# Designing an antibody against the exodeoxyribonuclease 7 small subunit

The target is the exodeoxyribonuclease 7 small subunit from Eubacteriales: MAAKMTYEQAMARLEEIVTKLDDGSLPLDESIKLFEESTKLASFCNTSLEKAKLKITELSEKQET

The starting antibody Fv, with its heavy chain (HC) and light chain (LC) each numbered sequentially, is: VH: QVQLQQSGAELARPGASVKLSCKASGYREGLTTTNWVKQRTGQGLEWIGEIVEYFDIDYYNEKFKGKATLTADKSSSTAYMQLSSLTSEDSAVYFCTRVNLIPTGGSRSEWYWGQGTLVTVSA VL: QAVVTQESALTTSPGETVTLTCRSSTGAVTRRRFINWVQEKPDHLFTGLIGGTSNRIPGVPARFSGSLIGDKAALTITGAQTEDEAIYFCALLHGVIWVFGGGTKLTVL

Predicted complex (target, then binder):
């Protein structure tokens, strides 16, 4: 079974993709693939952040009682 | 540690296709990509392409578009490369490398190499 | 069409420090090229050494170090050993393509 992707790994891959795009002169089809991957990575990161925010809210609510 | 086991040597005729496999074990952290590299006898290394297994997105060196097709099976940690329309120019040793991205830095990676698969194309 | 250039051969002796270099035709090598160093020993045995400018891959001896020197990537072997006799490749990322150098054959006499 493949290991699950972490937030930090997704951010690392996003940084790599930005570097590839910034290097310039890519064929359009390769640029589209990089954009597709970056969109999927960004969605993963947003979901991970929302889960973290919910966890923090749960912990805060338990303390307030 | 990460270990890569590649499929056995291939002997094929011109015009045929072969499918090479690369199975990983001892998996470390997270997001991986599998890269494929060609080494002809007495020559350097050529990068063929990579597949991002988590998203099933593949990228190719223009030189190998139409020649190589990369796929992966996430459940078995196995990547595949199919070489089509074989010619004598495709006779080489083919390596897979698995690249683990390290969580502490985006420019830091660990490359692990398979043992290579010899492909011989003869008439 | 980036070309990555390495010394074709270097000779050193056990205990000495040797530095291998990796140059790109497109300009100075920076950490954004995601420099990788790999060792090839006889019978196609490839072992990754450095992943990124200076990051030693687990299990790689401490005598191997990576750096940037001027416009080039460098692999330094501090206190070379006879088992370090091998061919050393660097790979640099150019766009979506990894470009390998021609390899440096290191002889340890």
């Amino acid at each position: 079974m493949a290991a699950k992707m972490t937030y930090e790994q997704a951010m690392a891959r996003l940084e790599e993709i930005v570097t590839k795009l910034d290097d310039g002169s890519l064929p359009l089809d390769e640029s589209i693939k990089l954009f597709e991957e970056s969109t999927k990575l960004a969605s993963f990161c947003n979901t991970s952040l929302e889960k973290a925010k919910l966890k923090i809210t749960e912990l805060s609510e338990k303390q307030e009682t | 540690q990460v270990q890569l086991q590649q499929s056995g040597a291939e002997l094929a005729r011109p015009g045929a296709s072969v499918k090479l496999s690369c199975k990983a074990s001892g998996y470390r952290e997270g997001l991986t990509t599998t890269n494929w590299v060609k080494q002809r006898t007495g020559q350097g290394l050529e990068w063929i392409g990579e597949i991002v297994e988590y998203f099933d997105i593949d990228y190719y060196n223009e030189k190998f578009k139409g020649k190589a097709t990369l796929t992966a099976d996430k459940s078995s940690s196995t990547a595949y490369m199919q070489l089509s329309s074989l010619t004598s120019e495709d006779s080489a040793v083919y390596f897979c490398t698995r690249v683990n991205l390290i969580p502490t830095g985006g420019s830091r990676s660990e490359w692990y190499w398979g043992q290579g698969t010899l492909v011989t194309v003869s008439a | 069409q980036a070309v990555v250039t390495q010394e074709s051969a270097l000779t050193t002796s056990p205990g000495e420090t040797v530095t291998l270099t990796c140059r790109s035709s497109t300009g100075a090598v920076t950490r954004r090229r995601f420099i990788n160093w790999v060792q090839e020993k006889p019978d196609h045995l490839f072992t990754g050494l450095i992943g990124g400018t200076s990051n030693r891959i687990p299990g790689v001896p401490a005598r191997f170090s990576g750096s940037l020197i001027g416009d080039k990537a460098a692999l330094t072997i501090t206190g070379a050993q006879t088992e370090d006799e091998a061919i050393y490749f660097c790979a640099l990322l150019h766009g979506v393509i990894w470009v390998f150098g021609g390899g440096t054959k290191l002889t340890v006499l």

Plausible as they may seem, all the structures and binding effects here are computed, not measured.

## Round 1: HC Ser109Arg

What does HC Ser109Arg do to affinity for the target? It raises the predicted affinity. In CDR-H3, the serine has no lasting contact, whereas arginine forms a salt bridge with target Glu16. That pairing probably explains the gain, and it may also offset the negative charge of HC Glu50, now close to the same glutamate. This variant becomes the parent sequence, on which further replacements are made.

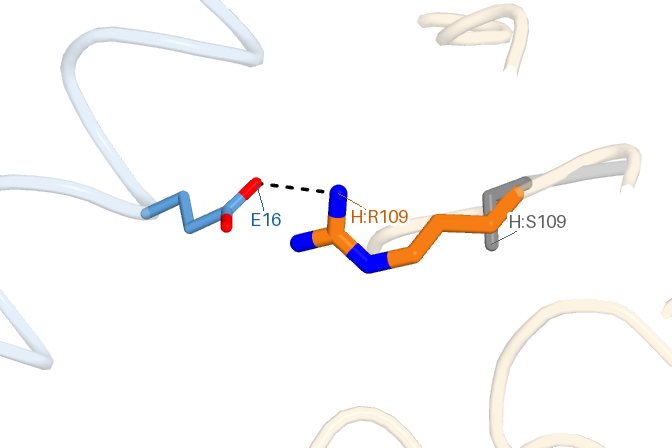
HC Ser109Arg is shown with target Glu16, with the old side chain in gray, the new one in orange and the target in blue. Throughout, dashed lines are the polar contacts of just the one model drawn; the discussion ignores those that don't recur across predictions.

## Round 2: HC Tyr59Pro

How does the HC Tyr59Pro variant bind compared with the parent sequence? It is predicted to bind far more weakly, and is dropped. This CDR-H2 tyrosine rests against target Lys33 and Leu34 and hydrogen-bonds to target Glu37 and the Lys33 backbone. With proline, no reliable bound structure emerges. Proline lacks both the aromatic ring and the hydroxyl, and may also strain the backbone.

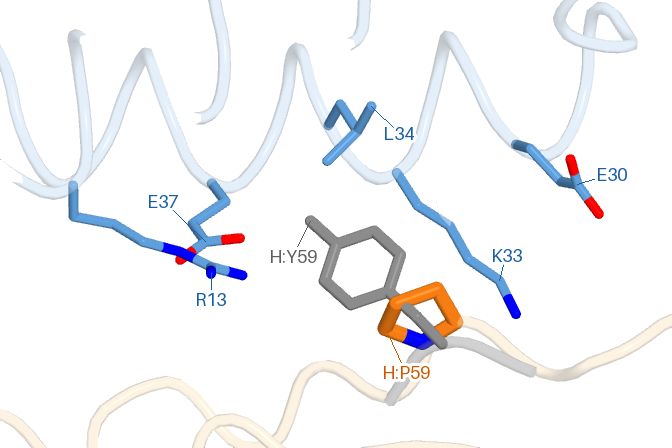
HC Tyr59Pro is shown with target Lys33, Leu34 and Glu37.

## Round 3: LC Arg32Ile

If LC Arg32Ile were the only difference from the parent sequence, would binding stay the same? No, it would be expected to decrease, so arginine stays. Both side chains lie against target Thr19 from CDR-L1, but only arginine makes a salt bridge with target Asp22. Losing that charge pair is a likely cause, although contacts elsewhere shift too.

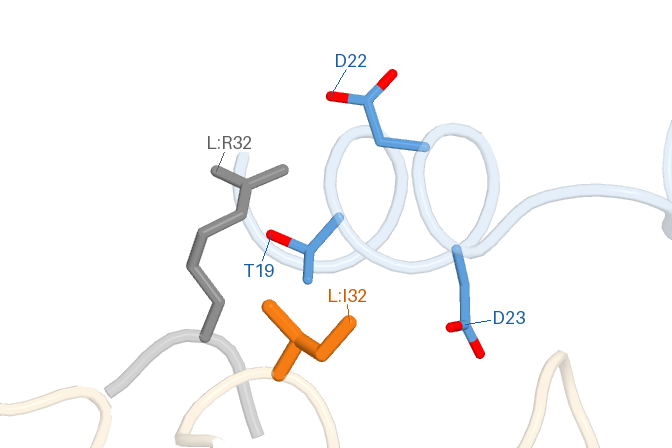
LC Arg32Ile is shown with target Thr19, Asp22 and Asp23.

## Round 4: HC Ile57Val and HC Tyr59Leu

Where does a variant with HC Ile57Val and HC Tyr59Leu stand relative to the parent sequence? It falls far behind in predicted binding and is set aside. The isoleucine lies along target Lys33, Glu36 and Glu37, beside the tyrosine's site. Valine is shorter, and leucine cannot supply the tyrosine's side-chain hydrogen bonding. The variant has no dependable placement on the target, and either replacement could be responsible.

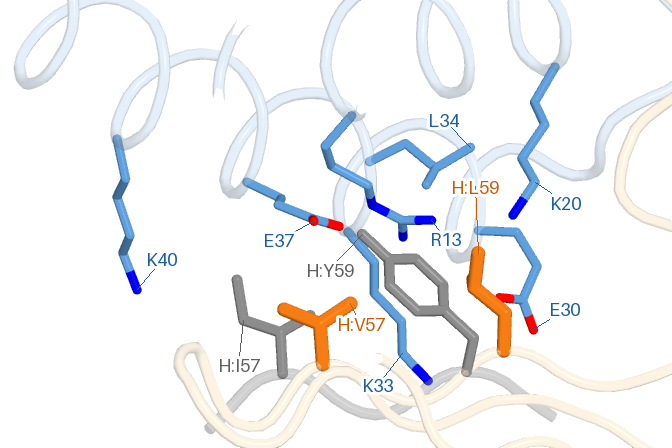
HC Ile57Val and HC Tyr59Leu are shown with target Lys33, Leu34, Glu37 and Lys40.

## Round 5: HC Glu29Ser and HC Leu101Tyr

What do HC Glu29Ser and HC Leu101Tyr together do to affinity? They raise it in the prediction, and both enter the parent sequence. In CDR-H1, a glutamate that only grazes target Ala3 and Gln9 gives way to a serine that hydrogen-bonds to Gln9. In CDR-H3, the leucine leans on target Arg13. The larger tyrosine covers target Gln9, Ala12 and Arg13, hydrogen-bonding to Arg13 and Glu16 and, through its backbone, to Gln9. Both look useful, but the credit cannot be divided.

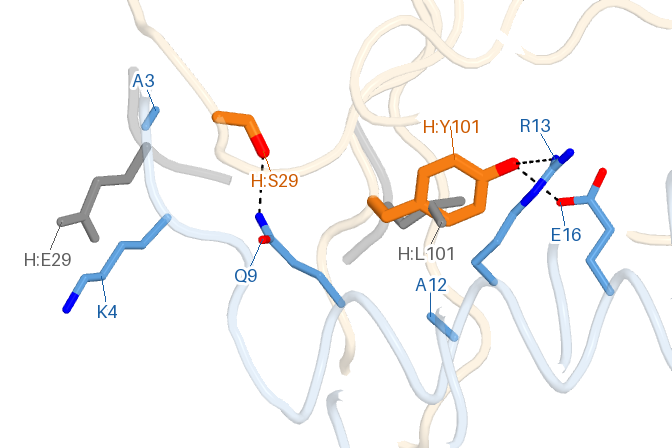
HC Glu29Ser and HC Leu101Tyr are shown with target Gln9, Ala12, Arg13 and Glu16.

## Round 6: HC Ile102Ser

How tightly does the HC Ile102Ser variant bind compared with the parent sequence? More tightly, by prediction, and serine is carried forward. The isoleucine has no persistent contact and the serine merely brushes target Gln9, so direct contacts do not explain the gain. Perhaps a small polar residue lets CDR-H3 settle more comfortably.

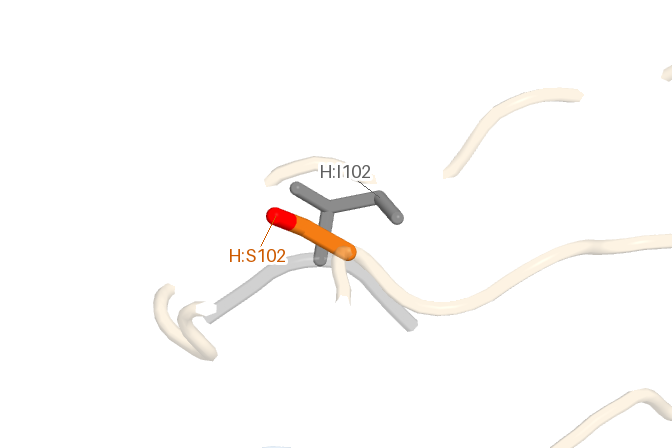
HC Ile102Ser is shown, with no target residue near enough to draw.

## Round 7: HC Gly30Trp and HC Leu31Asn

With HC Gly30Trp and HC Leu31Asn as the only differences, would binding hold steady? No, it is predicted to fall sharply, and neither is kept. Tryptophan presses on target Lys4 and Met5, which glycine only skims. However, the leucine's contact with target Met5, Gln9 and Arg13 shrinks to Met5 alone with asparagine. Lost nonpolar packing or a CDR-H1 loop disturbed by tryptophan could each account for the result.

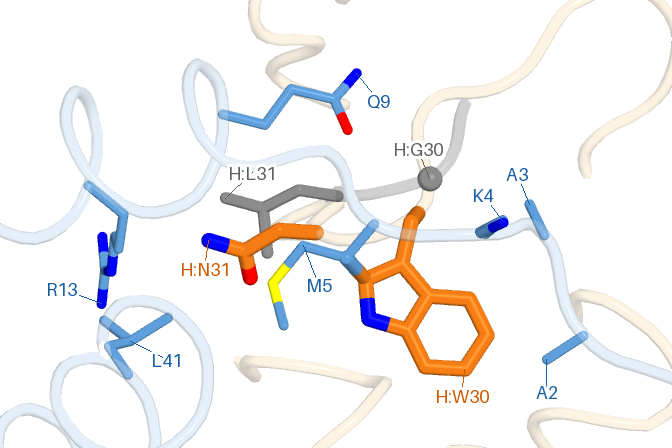
HC Gly30Trp and HC Leu31Asn are shown with target Lys4, Met5, Gln9 and Arg13.

## Round 8: HC Arg109Leu

Where does HC Arg109Leu place the antibody relative to the parent sequence? Far behind in modelled binding, so arginine remains. Leucine cannot form the salt bridge to target Glu16, and no trustworthy complex is found. Since the original serine also lacks that bridge yet still docks, a bulky nonpolar group may carry its own cost beside this charged patch.

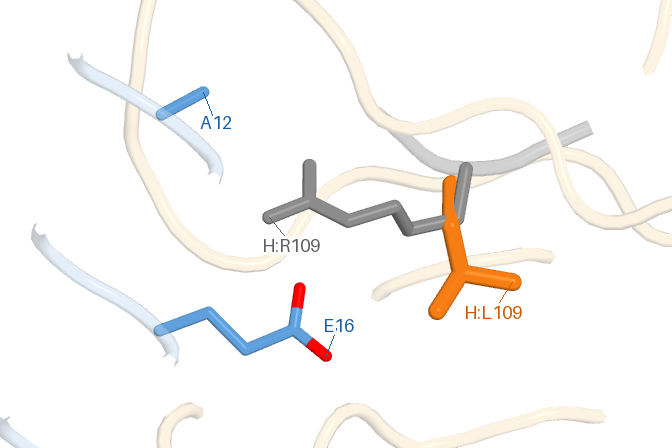
HC Arg109Leu, laid onto the parent sequence's pose, is shown with target Ala12 and Glu16.

## Round 9: HC Arg28Phe

What does HC Arg28Phe do to affinity? It leaves the predicted affinity about where it is, and the parent sequence is unchanged. Arginine and phenylalanine alike make only glancing contact with target Ala3. This CDR-H1 position seems too peripheral for its chemistry to matter much.

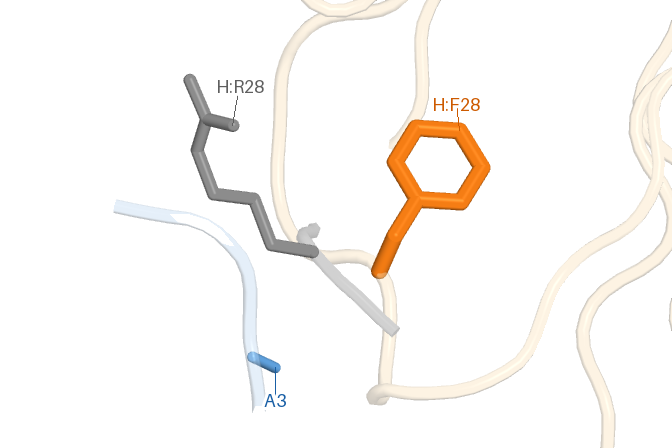
HC Arg28Phe is shown with target Ala3.

## Round 10: HC Gly105Lys and LC Gly95Ala

How does a variant with HC Gly105Lys and LC Gly95Ala bind compared with the parent sequence? It is predicted to bind more weakly, and both glycines stay. The HC glycine grazes target Glu8 and Ala12, while lysine finds no stable partner. In CDR-L3, the glycine's backbone hydrogen-bonds to target Asp23. Alanine loses that bond and only brushes target Lys20, Asp23 and Leu26. Glycine allows backbone shapes that other residues resist, which could matter in either loop.

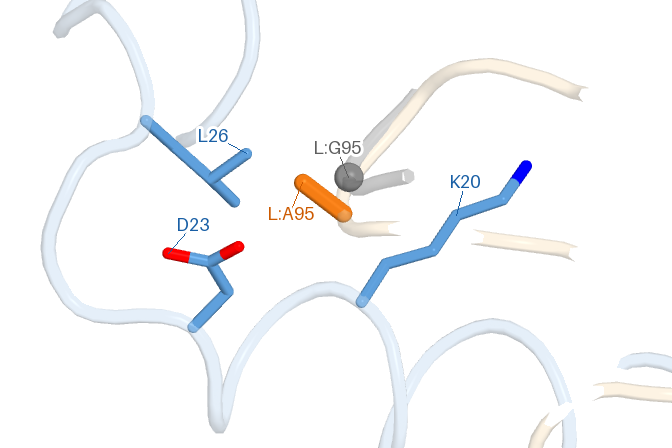
LC Gly95Ala is shown with target Lys20, Asp23 and Leu26.

## Round 11: HC Val52Trp

If HC Val52Trp were the sole change, would binding remain the same? No, a large decrease is predicted, so valine is retained. From CDR-H2, valine touches target Glu37, and tryptophan reaches target Met5, Arg13 and Leu41 as well. Its neighbors lose out, though: HC Ser29 no longer bonds to target Gln9, HC Phe55 leaves target Glu37, and HC Ile57 leaves target Glu36. The big ring apparently crowds an already fitted surface.

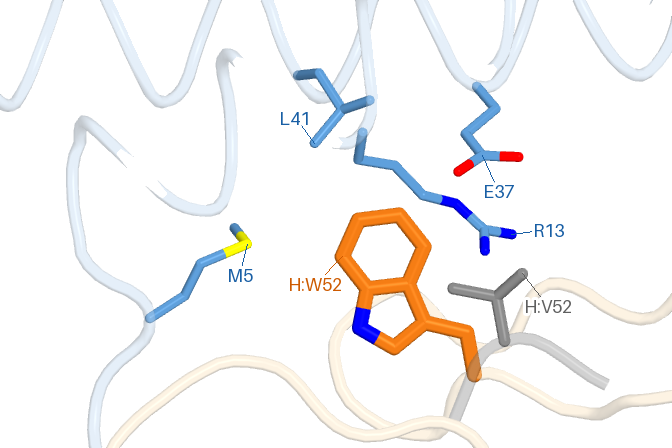
HC Val52Trp is shown with target Met5, Arg13, Glu37 and Leu41.

## Round 12: HC Tyr59Asp

Where does the HC Tyr59Asp variant stand against the parent sequence? It trails far behind in predicted binding and is discarded. No credible bound structure is obtained. Aspartate is too short to mimic the ring against target Lys33 and Leu34, and would bring negative charge near target Glu30 and Glu37. Together with proline and leucine, it suggests that this site needs both the tyrosine's bulk and its hydrogen bonding.

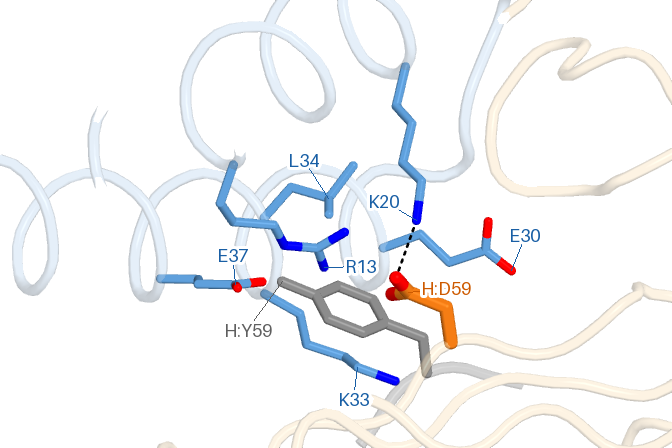
HC Tyr59Asp is shown with target Glu30, Lys33, Leu34 and Glu37.

## Round 13: HC Leu31Ala

What happens to affinity with HC Leu31Ala? The computed affinity drops steeply, and leucine stays. Alanine still meets target Met5 and Gln9 but no longer reaches target Arg13. The asparagine in round 7 loses that contact too, so a nonpolar side chain long enough to span this patch appears important.

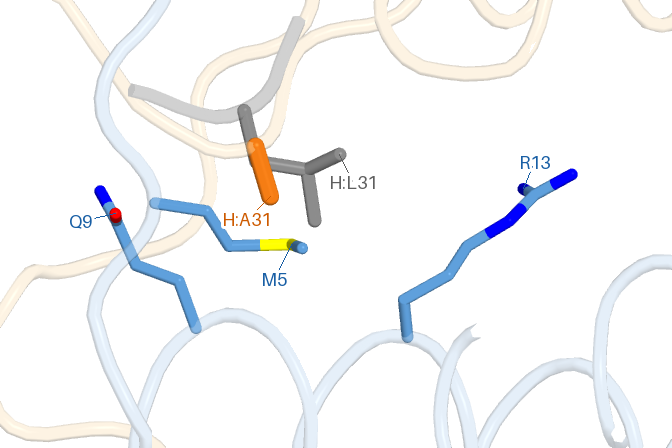
HC Leu31Ala is shown with target Met5, Gln9 and Arg13.

## Round 14: HC Ile57Asn and LC Gly95Tyr

How does a variant with HC Ile57Asn and LC Gly95Tyr compare with the parent sequence? Its predicted binding is much weaker, and neither replacement is adopted. Asparagine removes the nonpolar surface lying against target Glu36 and Glu37, while tyrosine adds bulk where the glycine's backbone bonds to target Asp23. With no reliable structure to inspect, we cannot tell which matters more.

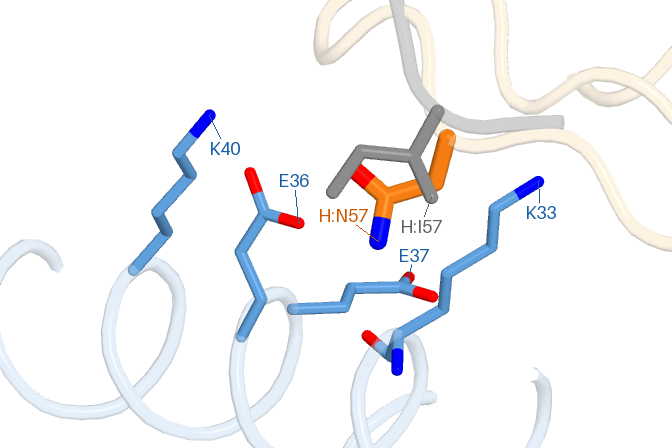
HC Ile57Asn, laid onto the parent sequence's pose, is shown with target Lys33, Glu36, Glu37 and Lys40.

## Round 15: LC Phe34Tyr and LC Val96Asn

If only LC Phe34Tyr and LC Val96Asn were introduced, would binding be unchanged? No, it would be expected to increase, and both join the parent sequence. The tyrosine sits against target Glu16 just as phenylalanine does. Valine touches target Leu26 and Leu34, whereas asparagine keeps Leu26 and hydrogen-bonds to target Glu30. HC Tyr59 and the backbone of HC Tyr60 now engage that glutamate too. This network may explain the gain, though neither replacement is tested alone.

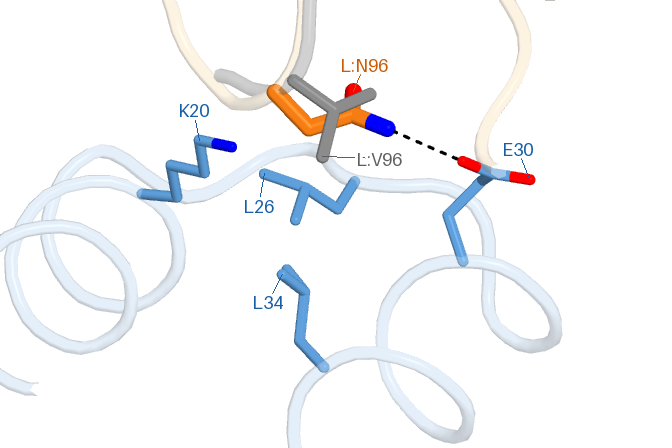
LC Val96Asn is shown with target Leu26, Glu30 and Leu34.

## Round 16: HC Asp58Ala

Where does HC Asp58Ala leave the antibody relative to the parent sequence? Roughly level in predicted binding, and aspartate is left in place. Alanine gives up a salt bridge with target Lys33 but preserves the backbone hydrogen bond to it. The bridge evidently adds little, perhaps because water competes for both charges.

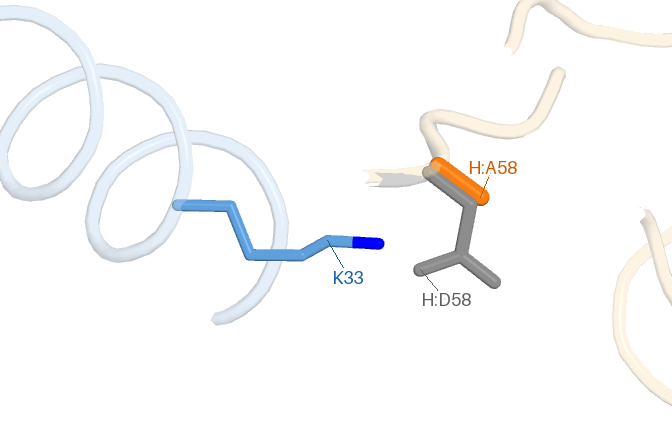
HC Asp58Ala is shown with target Lys33.

## Round 17: HC Ser102Phe

What does HC Ser102Phe do to affinity? It reduces the predicted affinity, so serine stays. Serine skims target Gln9, and phenylalanine does little more against target Glu8 and Gln9. Meanwhile, HC Pro103 loses its backbone hydrogen bond to target Thr6. As with the original isoleucine, a large nonpolar group here may hinder the loop's fit.

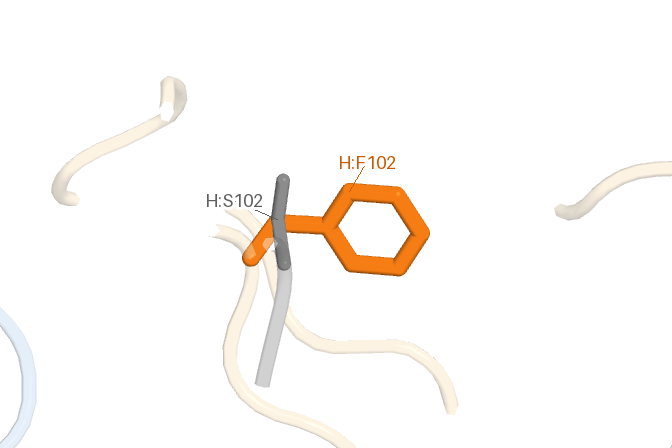
HC Ser102Phe is shown, with no target residue within drawing range.

## Round 18: HC Asp58Ser and HC Tyr101Phe

How does a variant with HC Asp58Ser and HC Tyr101Phe bind compared with the parent sequence? About equally well in the prediction, and it is not taken forward. Serine, like alanine, keeps only the backbone bond to target Lys33. Phenylalanine loses the hydrogen bonds to target Arg13 and Glu16 but retains the backbone bond to target Gln9 and the packing on Gln9, Ala12 and Arg13. Unless the replacements offset each other, the ring matters more than its hydroxyl.

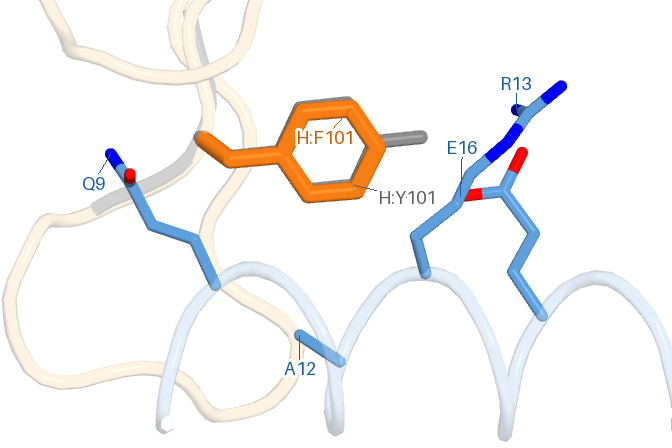
HC Tyr101Phe is shown with target Gln9, Ala12, Arg13 and Glu16.

## What this target wants from a binder

The best design is the one from round 15, predicted to bind far better than the start. It carries HC Glu29Ser, Leu101Tyr, Ile102Ser and Ser109Arg, together with LC Phe34Tyr and Val96Asn.

Its sequence is: VH: QVQLQQSGAELARPGASVKLSCKASGYRSGLTTTNWVKQRTGQGLEWIGEIVEYFDIDYYNEKFKGKATLTADKSSSTAYMQLSSLTSEDSAVYFCTRVNYSPTGGSRREWYWGQGTLVTVSA VL: QAVVTQESALTTSPGETVTLTCRSSTGAVTRRRYINWVQEKPDHLFTGLIGGTSNRIPGVPARFSGSLIGDKAALTITGAQTEDEAIYFCALLHGNIWVFGGGTKLTVL

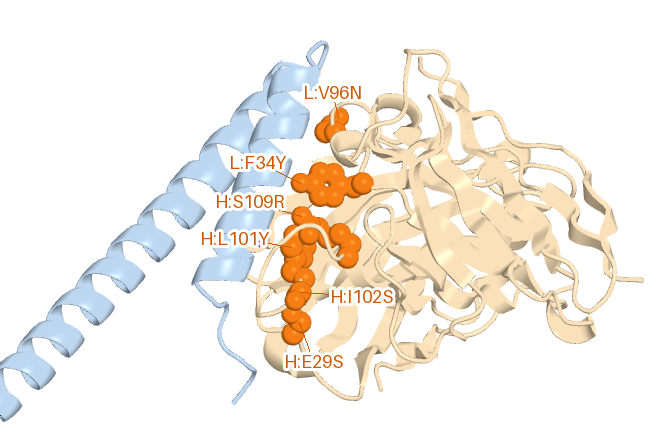
The final complex is shown with the target in pale blue, the binder in pale orange and the side chains that differ from the start as orange spheres.

The predictions favor tyrosine at HC 59 against target Lys33, Leu34 and Glu37, leucine at HC 31 across target Met5, Gln9 and Arg13, and a compact valine at HC 52. They also favor arginine at HC 109 for target Glu16, and at LC 32, whose salt bridge to target Asp22 appears in earlier models but not the final one.

On evidence from paired replacements, they lean toward an aromatic ring at HC 101, isoleucine at HC 57 and glycine at LC 95. The same caution applies to serine at HC 29 and asparagine at LC 96, which hydrogen-bond to target Gln9 and Glu30, respectively.

HC 28 and HC 58 tolerate the replacements tried. What the predictions discourage is bulk at HC 52 or HC 102, a shorter side chain at HC 31, nonpolar substitutes for the arginines at HC 109 and LC 32, and giving up the tyrosine at HC 59.